The surface covered by this nanobody is mostly β-strand, with loops at its edges, and it mixes charged side chains with leucines, isoleucines and tyrosines. It belongs to an arrestin-like N-terminal domain-containing protein from Planctomycetia. Every structure and binding outcome here is computed, and none has been tested at the bench.

The target sequence, possibly one domain of the protein: MQFDPLISIRLDLADREYQSGDILECEYQIDAVESEEMHAVEAAVLWYTSGKGDEDQGIHYYQRETRKSRHLDQPDLRVLTHFTTTLPNSPFSYEGTNLKIQWCVRVRILIQRDGPNLREYIHDQGFQLHRLPLLQS

The starting nanobody: QVQLQESGGGLVQPGGSLRLSCAASGTITDDNMFGWYRQAPGKERELVASILPGNETDYAESVEGRFTISRDNVKNTLYLQMNSLKPEDTAMYYCRDINILSWGQGTQVTVSS

Predicted structure:
Amino acid sequence: MQFDPLISIRLDLADREYQSGDILECEYQIDAVESEEMHAVEAAVLWYTSGKGDEDQGIHYYQRETRKSRHLDQPDLRVLTHFTTTLPNSPFSYEGTNLKIQWCVRVRILIQRDGPNLREYIHDQGFQLHRLPLLQS
Amino acid sequence: QVQLQESGGGLVQPGGSLRLSCAASGTITDDNMFGWYRQAPGKERELVASILPGNETDYAESVEGRFTISRDNVKNTLYLQMNSLKPEDTAMYYCRDINILSWGQGTQVTVSS
């Protein structure tokens, strides 16, 4: 019996409210999957638009680890992994009627189980990116 | 940033070849990440191949050695060369920027004798 992989993402700020120039710290790990089933794991900090018109996106941060399928002593891609990135000055999170700009940390994994097929699983952890105000409390 | 349109599907006999194309409306660079996916009736959509920064590639074991993903940044086109086609390759094929979670219409590939 196979369970869907469990992707856990934790950001350093509990309210997930960031300002431009902040350092975002992220931890992630994968569960409910065997180490040898993991083909790849990728983490990204990205933004995307939704609403009327064409979808758009930008990748601010990206990392990837893979297994070489022919070696049994490959690293375990499921382990708790940490990264940091300094958040940019644009674009900012936006919730409009006709346009939304949304930021997330996305973890994407590729799994091979029970045969030759490759499955993709994705989990997003959203956060807000705000312009740095002139007067900080 | 990029709209993608699939083409090149069709009916082919086992052992035949097809080349799928994925035309981009915007500029493609080596930093973009793309994938070809497929979905047969009654099955979940699965990743067939991906091309990543530095032209690193992934292939499903079911297609490795038979399919080749590539991109042409001058023509802003992503390709999937499919050789030695089998009936089990029959599916609707989709291309996607890996970081955009929306799907196009796809292009049908049918492998039958």

Residues are numbered sequentially along each chain, without an antibody numbering scheme. Each candidate is built on, and compared with, the best design so far, called the template.

Is there any binding benefit from p.Leu52Arg? None: it is a large predicted liability. In the template, Leu52 of the binder's CDR2 loop rests against the target's Arg64. With arginine there, the nanobody has no reliable modelled position on the target. A plausible cause is repulsion between the new positive charge and Arg64.

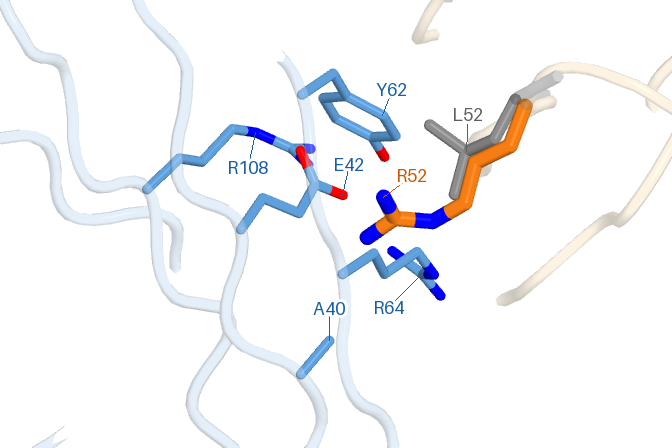
The p.Leu52Arg candidate laid onto the template's pose, with the old side chain gray, the new one orange, and target residues including Glu42, Arg64 and Arg108 blue. These views use one predicted model apiece and draw its polar contacts as dashes; a bond that most other predictions lack is treated as absent in the text.

Is p.Met33Phe a good or bad idea for binding? A bad one, with a steep drop in predicted affinity. Met33 in CDR1 lies against the target's Tyr62, and this candidate yields no convincing complex. Methionine can bend to fit its surroundings, whereas a rigid ring may need more room than the site offers.

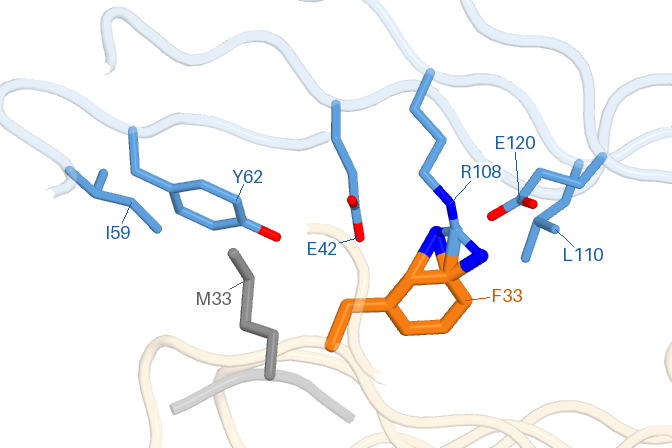
The p.Met33Phe substitution among target residues including Ile59, Tyr62 and Arg108.

Does the p.Leu52Lys candidate gain or lose affinity? It is predicted to lose a great deal. The leucine that meets the target's Arg64 again gives way to a long, positive side chain, and again no dependable binding arrangement emerges. Two such results suggest that positive charge is unwelcome here, though length could also matter.

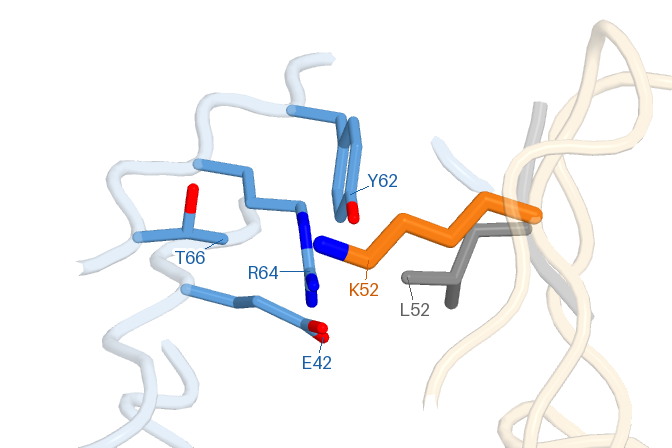
The p.Leu52Lys candidate laid onto the template's pose, near target residues Glu42, Tyr62, Arg64 and Thr66.

How would binding shift if the binder took on p.Ser50Val? It is expected to weaken sharply. Ser50 in CDR2 only grazes the target's Arg108, yet with valine the nanobody can no longer be placed with confidence. A branched, oily group may suit this spot poorly, but so faint a contact explains little.

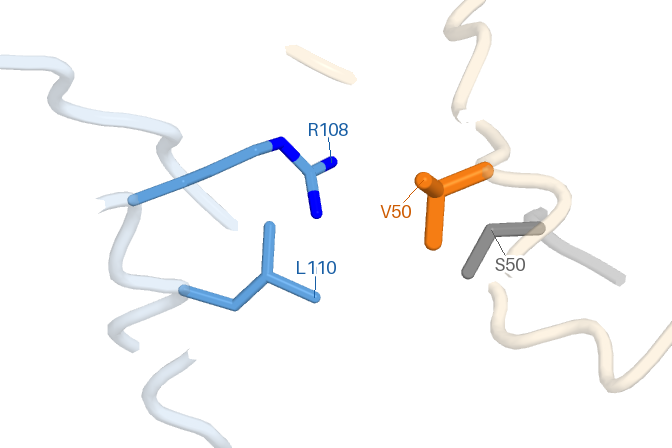
The p.Ser50Val substitution beside target residues Arg108 and Leu110.

What is the verdict on p.Ser50Gly? Strongly unfavourable for predicted binding. Glycine removes the side chain that brushes the target's Arg108, and the modelled complex is again uncertain. Crowding cannot account for both valine and glycine, so the serine hydroxyl, which both lack, may be what matters.

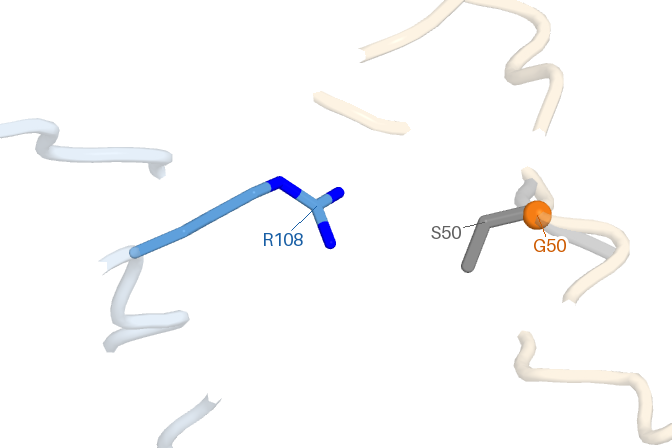
The p.Ser50Gly substitution beside the target's Arg108.

Would p.Leu52Gly make a stronger or weaker binder? Stronger, by prediction, and this candidate becomes the template. Glycine gives up leucine's contact with the target's Arg64 and makes no lasting one itself. Elsewhere, binder residues Asn32 and Ser50 gain hydrogen bonds to the target's Gln57 and Arg108, respectively, and binder Ile98 gains a backbone hydrogen bond with target Arg106. The binder's Gln1 loses a hydrogen bond to target Asp56, and its Gln3 lets go of target Asp54. Removing bulk may let the loops settle differently, which also fits the poor showing of arginine and lysine.

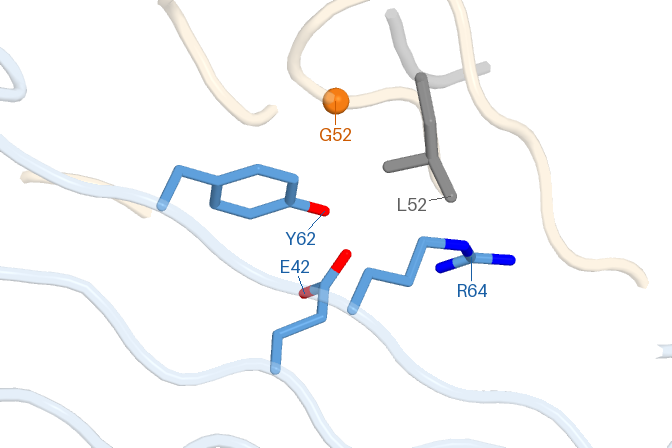
The p.Leu52Gly substitution near target residues Glu42, Tyr62 and Arg64.

Does p.Ile100Thr bring any benefit? Yes, a predicted one, and it is carried forward. In the current template, Ile100 in CDR3 touches the target's Tyr48. Threonine keeps that contact and adds target Gln57, while the binder's Met33 comes to rest on target Arg108. A smaller, partly polar side chain may be a better neighbour for tyrosine and glutamine, although no new hydrogen bond appears.

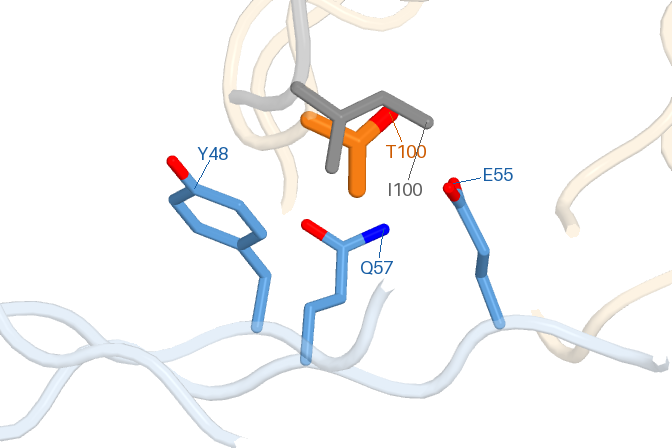
The p.Ile100Thr substitution with target residues Tyr48, Glu55 and Gln57.

And p.Asp31Asn: good idea or bad? Neither, really: predicted binding holds steady and the template stays. Both side chains at this CDR1 position only skim the target's Ile59, so the charge seems to matter little. A hydrogen bond appears between binder Glu61 and target Gln112 without a clear payoff.

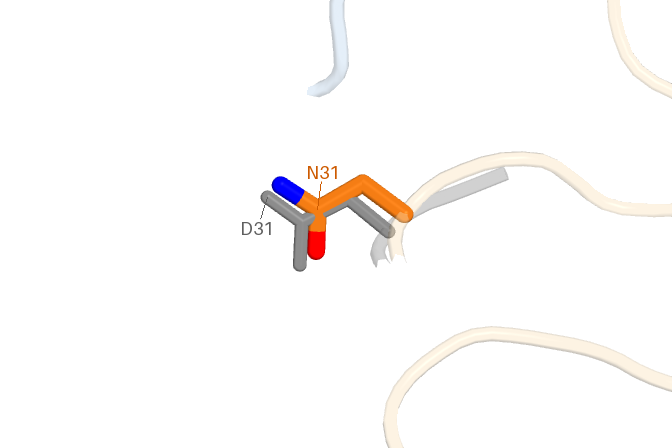
The p.Asp31Asn substitution, with no target residue close enough to be drawn.

Is affinity gained or lost with p.Leu101Met? Neither; modelled affinity is about the same, and leucine stays. Either residue at this CDR3 position leans on the target's Arg106, as might be expected of two nonpolar side chains of similar size.

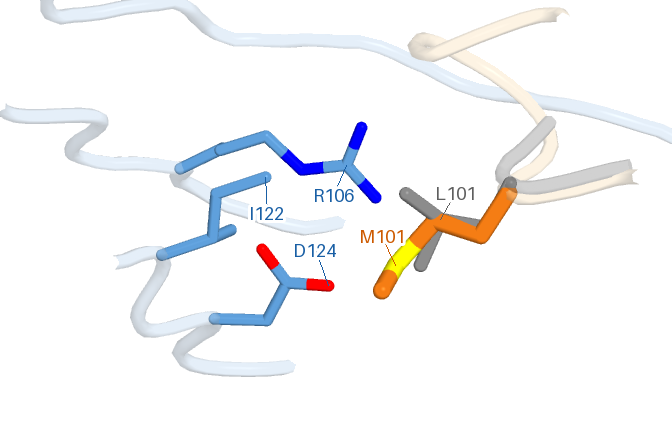
The p.Leu101Met substitution with target residues Arg106, Ile122 and Asp124.

Which way would binding move with p.Ile98Lys? It is predicted to fall a long way. Ile98 in CDR3 lies against the target's Arg108 and makes a backbone hydrogen bond with its Arg106. The lysine candidate finds no trustworthy fit, plausibly because it brings a positive charge up to two arginines.

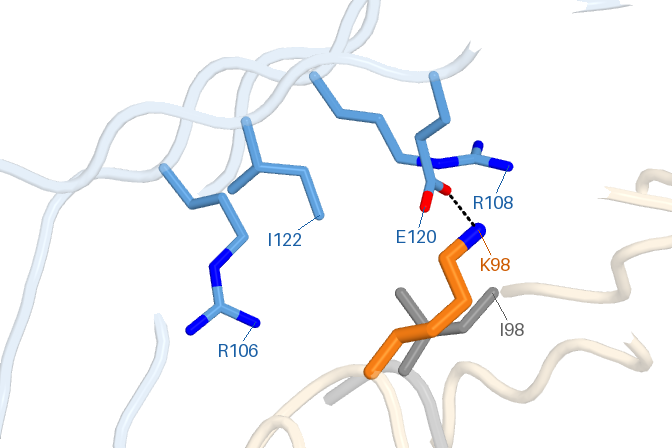
The p.Ile98Lys substitution with target residues Arg106, Arg108, Glu120 and Ile122.

What verdict goes to p.Met33Ala, p.Glu56Phe and p.Asn99Val together? Favourable: predicted binding goes up, and all three enter the template. In CDR1, Ala33 drops methionine's contacts with the target's Glu42, Tyr62 and Arg108. In CDR2, Phe56 sits against target Arg64 as glutamate does, now offering an aromatic face to arginine's flat charged group. In CDR3, Val99 loses asparagine's hydrogen bond to target Gln57 but still touches target Gln57 and Ile59, keeps the backbone bond with target Arg106, and adds target Leu46. Valine seems suited to that partly oily patch, but the gain cannot be assigned to any single substitution.

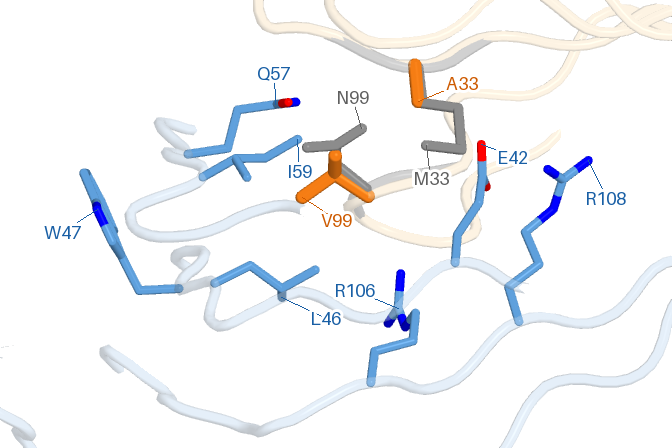
The p.Asn99Val and p.Met33Ala substitutions among target residues including Glu42, Leu46, Gln57 and Ile59.

On this template, is there any benefit from p.Asp31Asn? No benefit and no harm is predicted, so aspartate remains. Where binder Asp31 hardly reaches the target's Ile59, asparagine now hydrogen bonds to its backbone. Binder Ser25 also gains a hydrogen bond to target Glu55, while binder Glu46 loses one to target Asn117. New hydrogen bonds need not add up to a better interface.

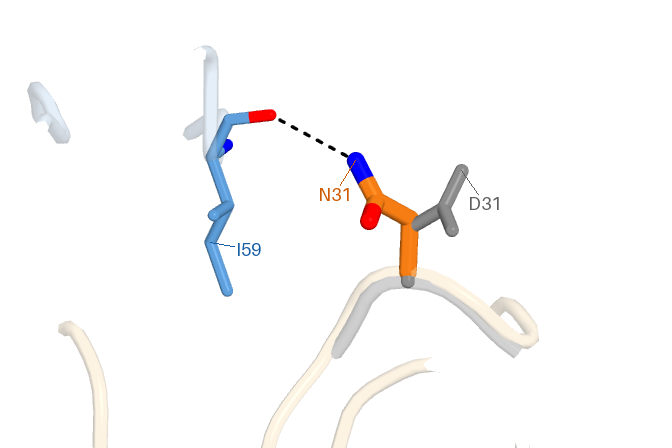
The p.Asp31Asn substitution beside the target's Ile59.

Is p.Asp58Asn a good move or a bad one? A bad one; computed binding drops heavily. Asp58 in CDR2 forms a salt bridge with the target's Arg64, hydrogen bonds to its His39, and touches both His39 and Leu110, although it sits near the target's like-charged Glu42. Asparagine hydrogen bonds to Glu42 and keeps Leu110, but loses His39 and Arg64. Those partners appear to be worth more than relief from repulsion, even with new contacts elsewhere to target Thr66, Gln112 and Asn117.

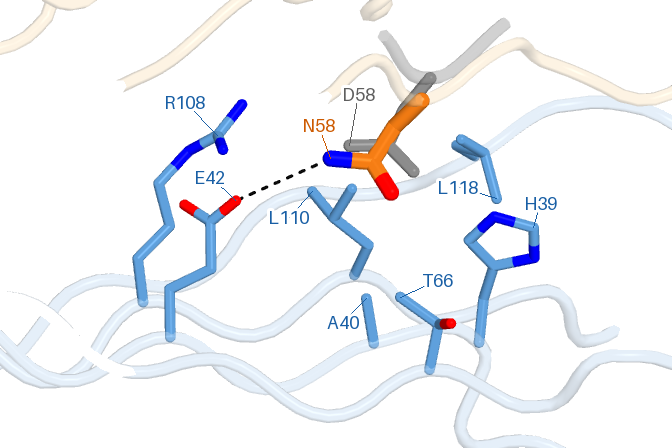
The p.Asp58Asn substitution among target residues including His39, Glu42 and Leu110.

Stronger or weaker with p.Asn32Leu? Stronger, as modelled, and the candidate becomes the template. Asn32 in CDR1 hydrogen bonds to the target's Gln57, whereas leucine nestles against target Gln57 and Gly58. Binder Ser25 also picks up a hydrogen bond to target Glu55. Glycine leaves the target's backbone exposed, and covering it with a nonpolar group may be worth more than a bond that competes with water.

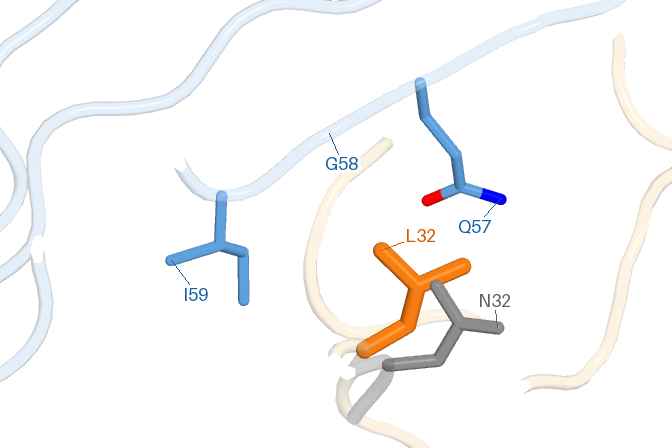
The p.Asn32Leu substitution with target residues Gln57, Gly58 and Ile59.

Does binding benefit from p.Val99Ile? It is predicted neither to benefit nor to suffer, so valine stays. Isoleucine meets the same target residues, Leu46, Gln57 and Ile59, and preserves the backbone hydrogen bond with target Arg106. The extra carbon finds no new partner, and binder Leu32 loses touch with target Gly58.

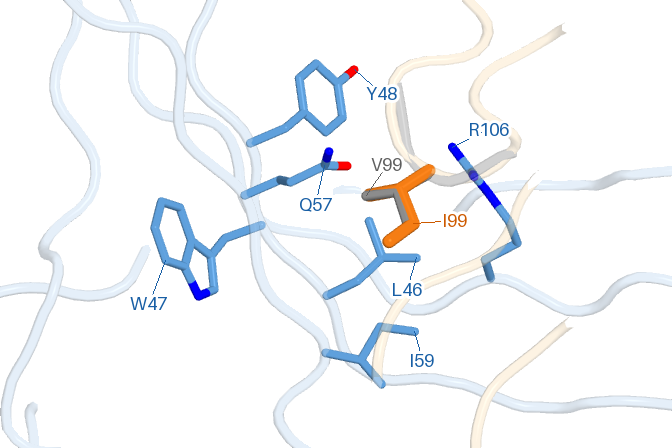
The p.Val99Ile substitution among target residues including Leu46, Gln57, Ile59 and Arg106.

How about p.Asp58Trp, good idea or bad? Bad: predicted binding drops, and the template keeps aspartate. Tryptophan spreads over the target's His39, Ala40, Thr66 and Leu110 and hydrogen bonds to its Glu42, while binder Glu46 gains contact with target Asn117. Like asparagine, however, it forfeits the salt bridge to target Arg64 and the hydrogen bond to His39. Broader coverage apparently cannot replace that pairing.

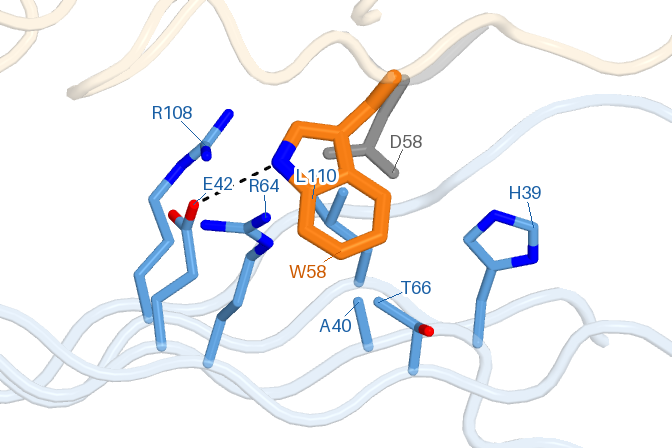
The p.Asp58Trp substitution among target residues including His39, Glu42, Arg64 and Thr66.

The best design overall carries p.Asn32Leu, p.Met33Ala, p.Leu52Gly, p.Glu56Phe, p.Asn99Val and p.Ile100Thr. It is predicted to bind far better than the starting nanobody, with a confidently modelled interface.

Its sequence: QVQLQESGGGLVQPGGSLRLSCAASGTITDDLAFGWYRQAPGKERELVASIGPGNFTDYAESVEGRFTISRDNVKNTLYLQMNSLKPEDTAMYYCRDIVTLSWGQGTQVTVSS

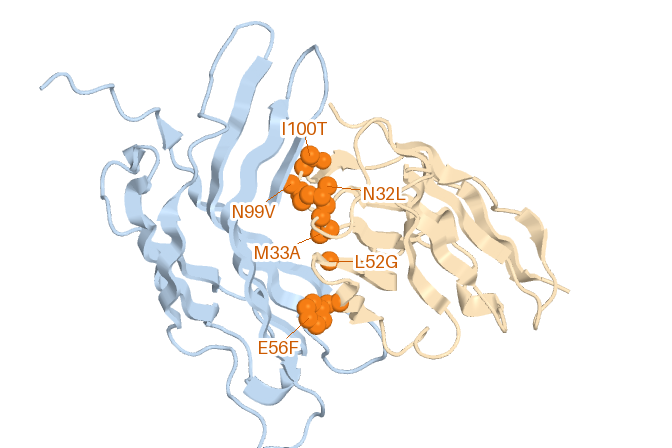
The whole final complex, with the target pale blue, the binder pale orange, and side chains that differ from the start as orange spheres.

So what does this target want? In the binder's CDR3, the predictions favour uncharged side chains from 98 to 101: isoleucine at 98 against target Arg108, valine or isoleucine at 99 over target Leu46 and Ile59, threonine at 100 beside target Tyr48 and Gln57, and leucine or methionine at 101 against target Arg106. In CDR2 they favour aspartate at 58 for the target's Arg64 and His39, serine at 50 for its Arg108, and glycine at 52. In CDR1 they favour leucine at 32 and accept aspartate or asparagine at 31. The binder's Ala33, Phe56 and Val99 are supported as an improvement only as a set.

Other modelled contacts go untested by substitution, including binder Tyr37 and Arg96 with target Glu120, and binder Leu47 with target Leu110 and Leu118. The predictions argue against positive side chains at binder positions 52 and 98, where they face the target's arginines, and against phenylalanine at 33 or giving up Ser50 or Asp58.